Client: Which surface does this minibinder cover? The target is an antibiotic biosynthesis monooxygenase from an Anaerolineae bacterium.

Target: MIVIHVVVSIKPEYQAEFVSQEQKFMAAAQQMAGCRSFSLYKDVHQENTFAIYETWETSADFENYQQSDLFSQYRQSIGPMLMGEPTSNYYNAAPLTN

Starting binder: SNNSSAGNYFINAFLLKVAIKVMEEMEGRELTEEEKQEVKDFLRRLMERDTPIAKFLRSGSWMGVSDEELEEIIRKALEEFREERR

This is the structural model for those sequences.
């Protein structure tokens, strides 16, 4: 299972628009093959900062998402809203309760 | 990754797709599957460096630049790859 943790800061003027756009893209991404979860979180201690949490069944499923038109459209939509550099951390993980 | 010491960097599949596109434009033809793997291997080696381009590609900074800007940055990096093959 592939786990992705993204931390992103969003320009103050785009806060509401980012949440709206992210929710639409998350709903579309959740329909793609191998997507197990895709969630948005707000950092309560950092005014402009969000976290995005994704899980994918396989690395191939995640790579197909990254190569998709959905990802390209997402990057073009949210790119202008970004404040500073997003960070992404990638893990190959399994549930401890399985 | 932590700040540099992991060694083997994950190559984002979107960045690889852009790099292959740019290399095909530079060569004026489609790449073979072997050549696509060579581009991926070059990007992996590039991302291990302590250079501004390597840092830009390792970070999320490329998410915020236009397609045209990203392609130009990647083209400059691929000029080195092309020279290695000549």

Consultant: Mostly a helical stretch of the target from Phe62 to Gly79, plus the following loop and Tyr90 on a strand. All structures and binding outcomes here are computed, not measured.

Client: With the starting binder as the template, what does M63F do?

Consultant: Computed binding holds steady, so the template stays. From the binder's fourth helix, methionine lies against the target's Phe71, Tyr74 and Arg75. Phenylalanine also reaches Ile78, to no evident benefit.

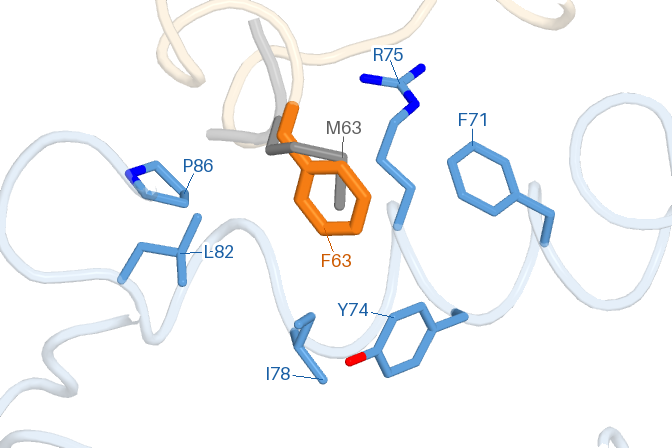
M63F, with the old side chain gray, the new one orange and target residues blue, including Phe71, Tyr74, Arg75 and Ile78. Only one of the repeated predictions is pictured each time, with dashes for its possible hydrogen bonds; the text counts only contacts that most of the models share.

Client: What about N12H?

Consultant: It is predicted to bind more tightly and becomes the template. Asparagine in this binder loop only grazes the target's Gln66 and Tyr90, while histidine settles against Gln66 and Phe71. Its flat, polar ring probably suits an amide and an aromatic neighbor.

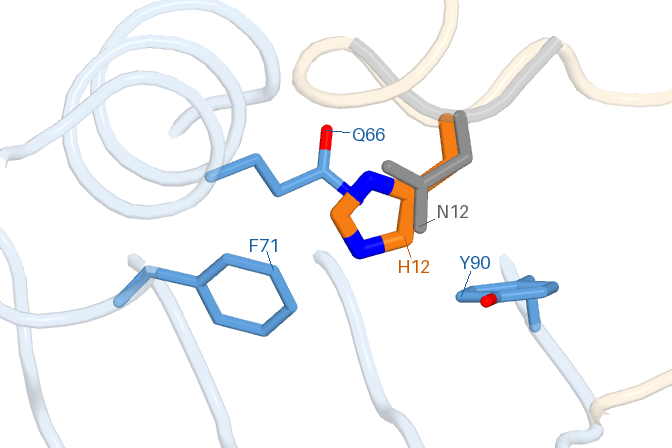
N12H beside target Gln66, Phe71 and Tyr90.

Client: And M63F with His12 in place?

Consultant: The prediction is again about level, and Met63 stays. Methionine here touches the target's Phe71, Arg75 and Pro86. Phenylalanine trades Pro86 for Tyr74, Ile78, Gly79 and Leu82 and adds a backbone hydrogen bond to Arg75. Broader contact need not mean a better design.

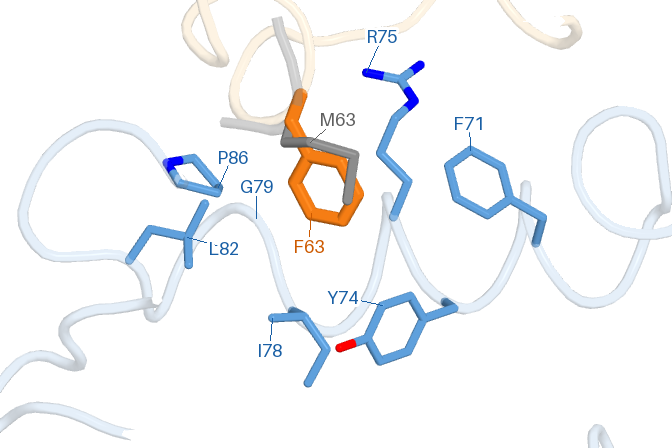
M63F among target Phe71, Tyr74, Arg75, Ile78, Leu82 and Pro86.

Client: How does F14L fare?

Consultant: Computed binding goes down sharply, so Phe14 remains. Its ring, on the binder's first helix, rests against the target's Phe71, Ser72 and Arg75. With leucine, the binder finds no reliable placement, which suggests the ring is an anchor.

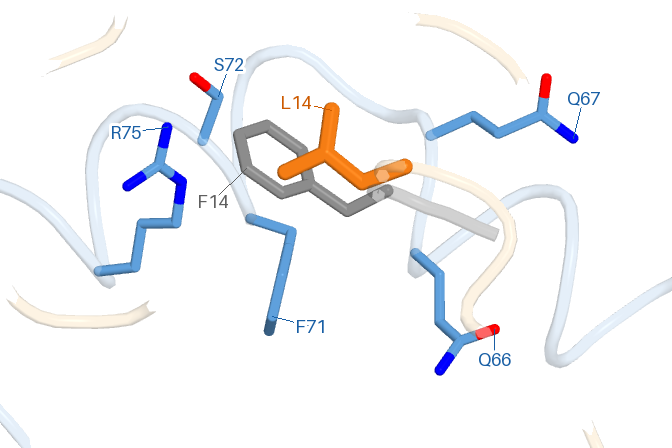
F14L near target Phe71, Ser72 and Arg75.

Client: What happens with H12Y?

Consultant: It falls far behind in the prediction, and His12 stays. Tyrosine loses histidine's hold on the target's Gln66 and Phe71 and finds no lasting partner. The binder shifts, gaining contacts with target Tyr74 and Tyr90 but losing others, including Phe14's with target Ser72. The longer ring may not fit.

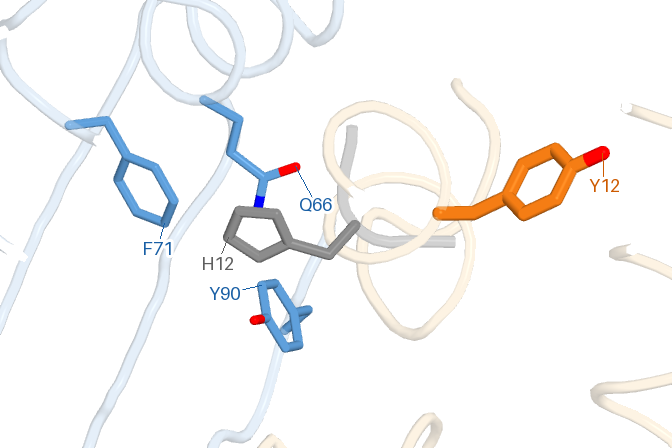
H12Y near target Gln66, Phe71 and Tyr90.

Client: And H12Q?

Consultant: This design underperforms in silico and is dropped. Glutamine hydrogen-bonds to the target's Gln66 and Tyr90 but leaves Phe71, and the binder's Ala13 and Phe14 lose some packing. The new bonds apparently cannot replace a compact ring against Phe71.

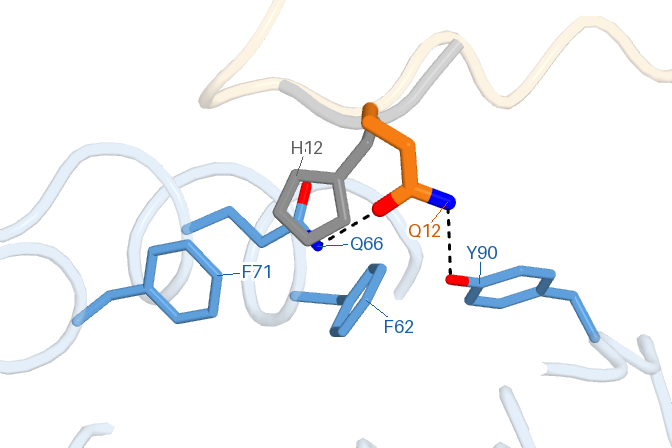
H12Q with target Phe62, Gln66, Phe71 and Tyr90.

Client: What does G64T do?

Consultant: The modelled interaction gets stronger, making this the template. Glycine, in the binder's fourth helix, hardly reaches the target's Gly79 and Leu82. Threonine supplies a side chain that leans on Leu82, plausibly covering some of its greasy surface. Elsewhere, binder Lys17 gains a salt bridge to target Asp69.

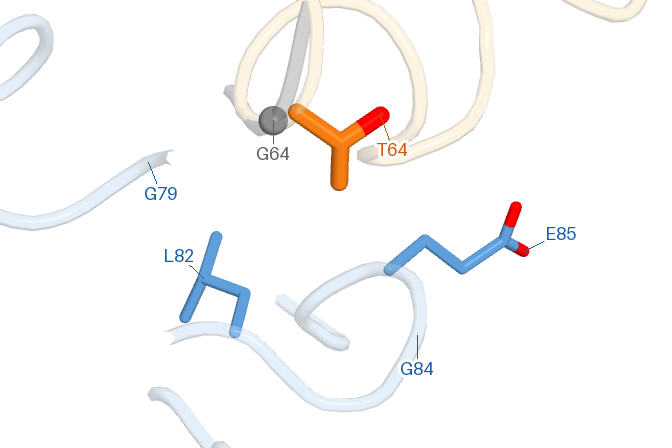
G64T near target Gly79, Leu82 and Glu85.

Client: How does F14L do on this template?

Consultant: It is predicted to bind far more weakly and is discarded. Leucine keeps contact with the target's Phe71 but loses Ser72 and Arg75. Being hydrophobic seems insufficient here, perhaps because a flat aromatic face lies better along arginine.

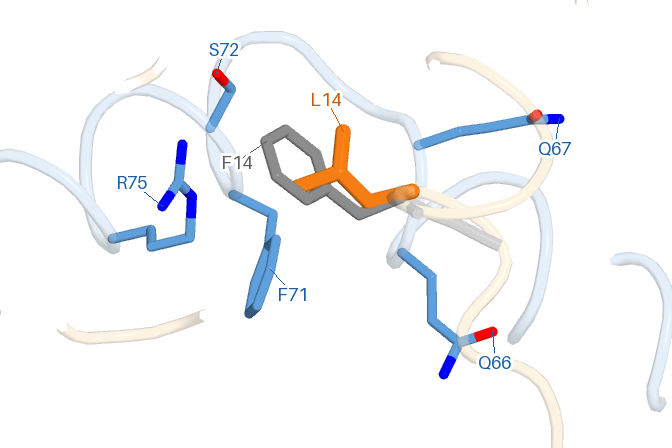
F14L beside target Phe71, Ser72 and Arg75.

Client: What about D67K?

Consultant: Computed binding goes down, so Asp67 stays. From the binder's fifth helix, it forms a salt bridge with the target's Arg75 and a hydrogen bond with Gln76. Lysine loses both and only brushes Arg75, as one would expect of two positive charges.

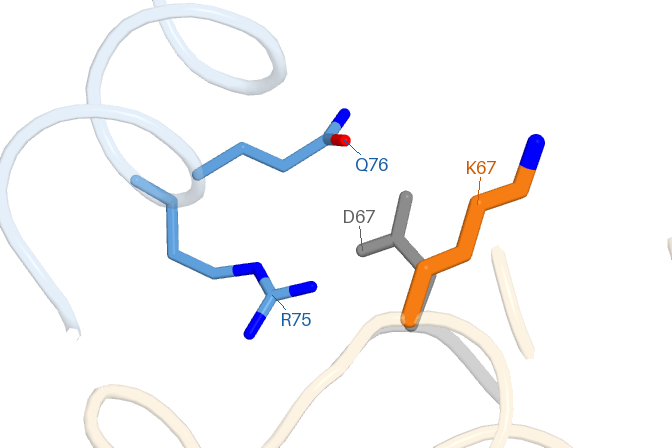
D67K opposite target Arg75 and Gln76.

Client: And V65Y?

Consultant: It underperforms badly in silico, and Val65 is retained. Either residue in this binder loop makes a backbone hydrogen bond to the target's Arg75, so the local contact doesn't explain the drop. Farther off, the binder's His12 swaps target Phe71 for Tyr90, and Phe14 swaps Ser72 for Gln66. The bulky ring may disturb how the binder sits.

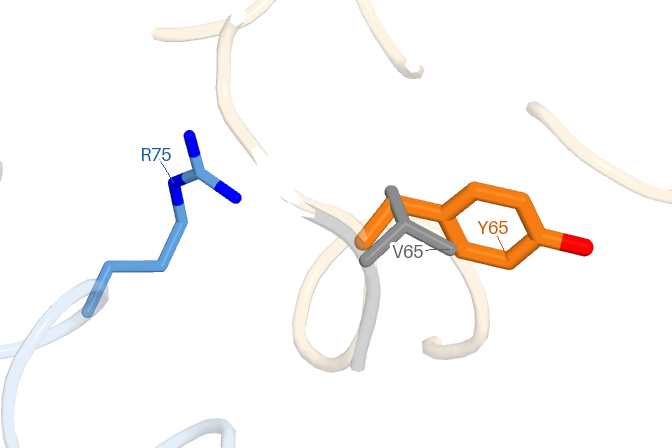
V65Y beside target Arg75.

Client: How does F10Y turn out?

Consultant: It comes out ahead in the prediction and becomes the template. The ring in this binder loop still rests on the target's Phe62 and Tyr90, but now also contacts and hydrogen-bonds to Gln66. The added hydroxyl probably accounts for the gain, which comes despite binder Lys17 losing its bridge to target Asp69.

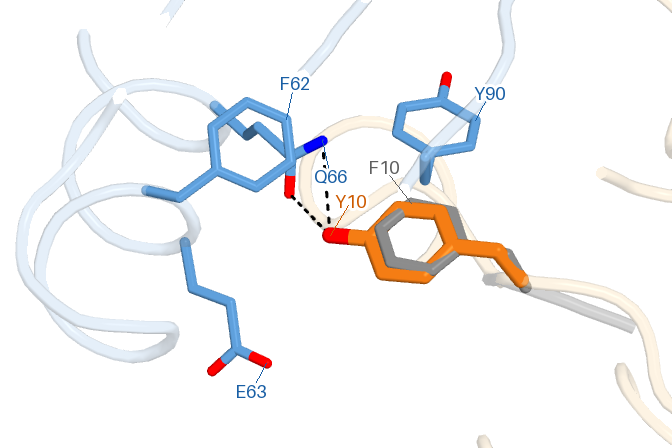
F10Y among target Phe62, Glu63, Gln66 and Tyr90.

Client: What is the result of T64V?

Consultant: The modelled interaction gets weaker, so Thr64 stays. Both side chains touch the target's Leu82, and binder Ser59 even gains a hydrogen bond to target Glu85, so the contacts leave this unexplained. With the shapes so similar, threonine's hydroxyl may matter.

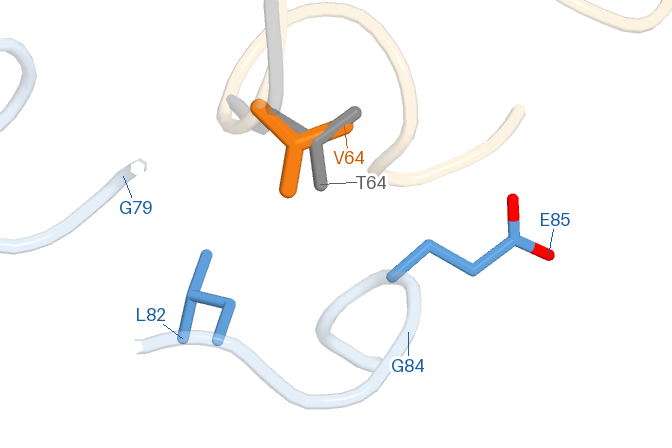
T64V near target Gly79, Leu82 and Glu85.

Client: And I20V?

Consultant: Predicted binding is essentially unchanged, and the template stands. Neither residue, on the binder's first helix, makes lasting contact with the target, so removing a methyl group probably costs the interface little.

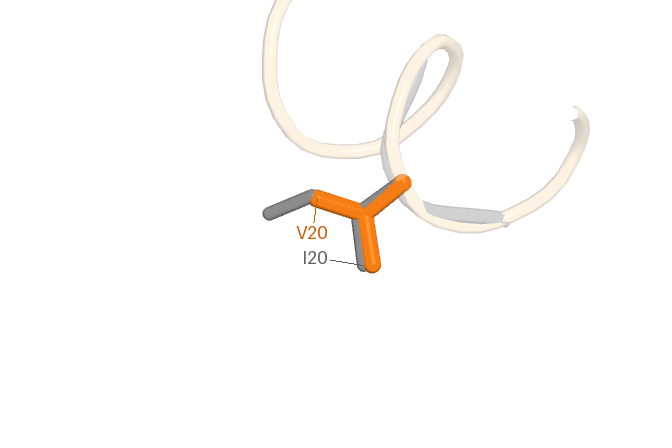
I20V, with no target residue close enough to draw.

Client: What does K17R do?

Consultant: It comes out about even in silico, so Lys17 stays. From the binder's first helix, lysine lies against the target's Gln67 and hydrogen-bonds to its backbone. Arginine does likewise, adding a hydrogen bond to the Ser68 backbone and a salt bridge to Asp69. Competition from water may make these worth little.

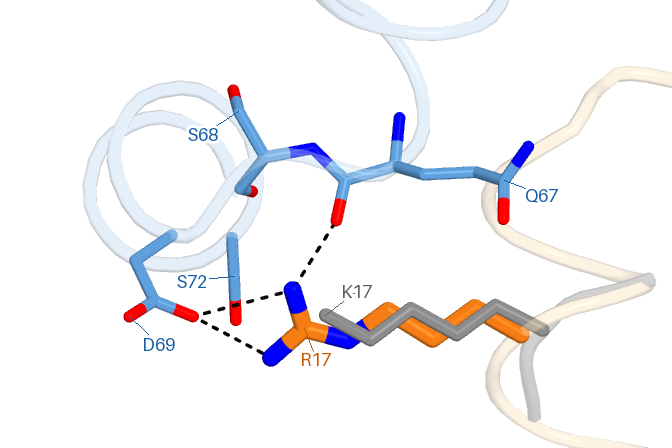
K17R near target Gln67, Ser68 and Asp69.

Client: How about F14A?

Consultant: Computed binding drops steeply, and the mutation is rejected. Like leucine, alanine touches the target's Phe71 but misses Ser72 and Arg75. A new hydrogen bond from binder Ser59 to target Glu85 does not compensate, again pointing to the ring as an anchor.

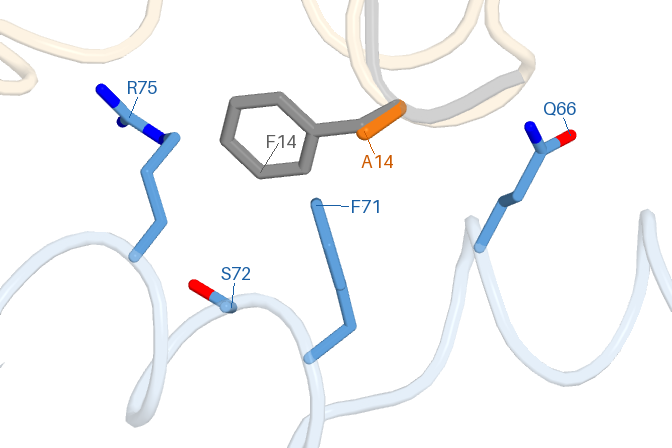
F14A facing target Phe71, Ser72 and Arg75.

Client: And Y10M?

Consultant: This design is predicted to bind more weakly, so Tyr10 remains. Methionine still reaches the target's Phe62 and Tyr90 but loses Gln66, although binder Lys17 regains its bridge to target Asp69. Like phenylalanine, it lacks the hydroxyl that seems to suit Gln66.

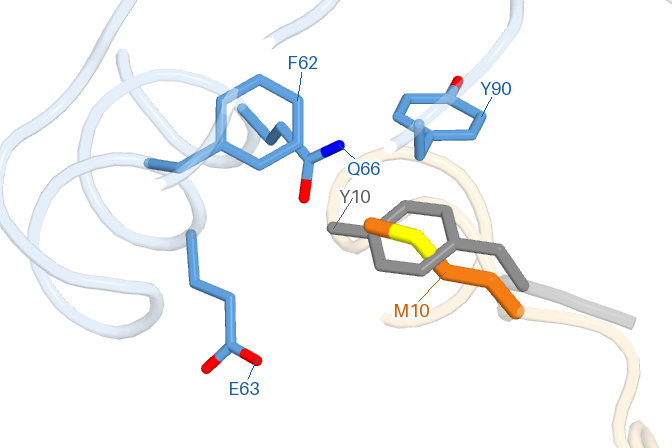
Y10M among target Phe62, Gln66 and Tyr90.

Client: What happens with H12N?

Consultant: It comes out behind in the prediction, and His12 is kept. Restoring asparagine preserves contact with the target's Gln66 but not Phe71, which binder Met63 also loses. Of the residues tried at binder position 12, only histidine rests on Phe71, a likely reason for its advantage.

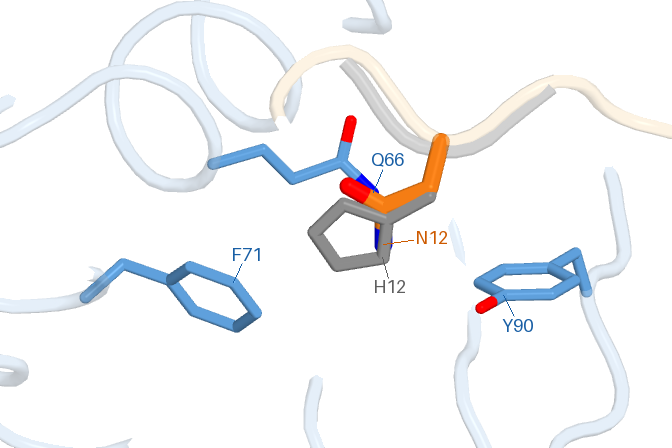
H12N beside target Gln66, Phe71 and Tyr90.

Client: Which design is best overall?

Consultant: The one carrying F10Y/N12H/G64T. It is predicted to bind far more tightly than the starting binder, with a confidently modelled interface.

Final binder: SNNSSAGNYYIHAFLLKVAIKVMEEMEGRELTEEEKQEVKDFLRRLMERDTPIAKFLRSGSWMTVSDEELEEIIRKALEEFREERR

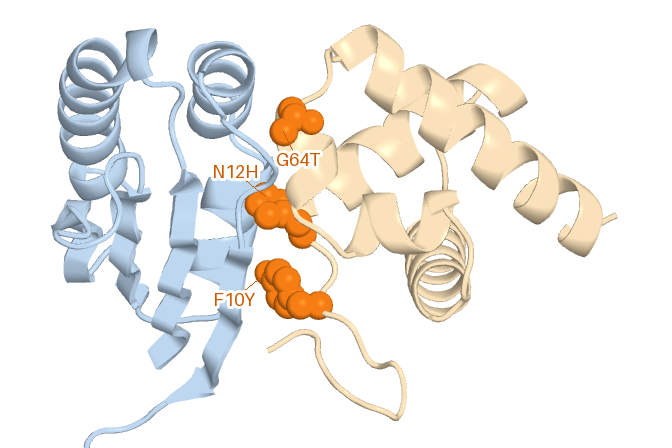
The final complex, with the target pale blue, the binder pale orange and the side chains of F10Y/N12H/G64T as orange spheres.

Client: So what does this target want from a binder?

Consultant: The predictions favor aromatic packing around the target's Phe71 and Arg75, with well-placed polar groups alongside. On the binder, that means phenylalanine at 14, histidine at 12 against target Gln66 and Phe71, and tyrosine at 10, spanning target Phe62 and Tyr90 while bonding to Gln66. They also favor threonine at 64 against target Leu82, and aspartate at 67 opposite target Arg75. The binder's Ala13 and Trp62 contribute packing and backbone hydrogen bonds, though neither is varied here.

Binder position 63 tolerates methionine or phenylalanine, and 17 lysine or arginine. The predictions argue against losing the ring at 10 or 14, tyrosine at 12 or 65, amides at 12, valine at 64, and a positive charge at 67.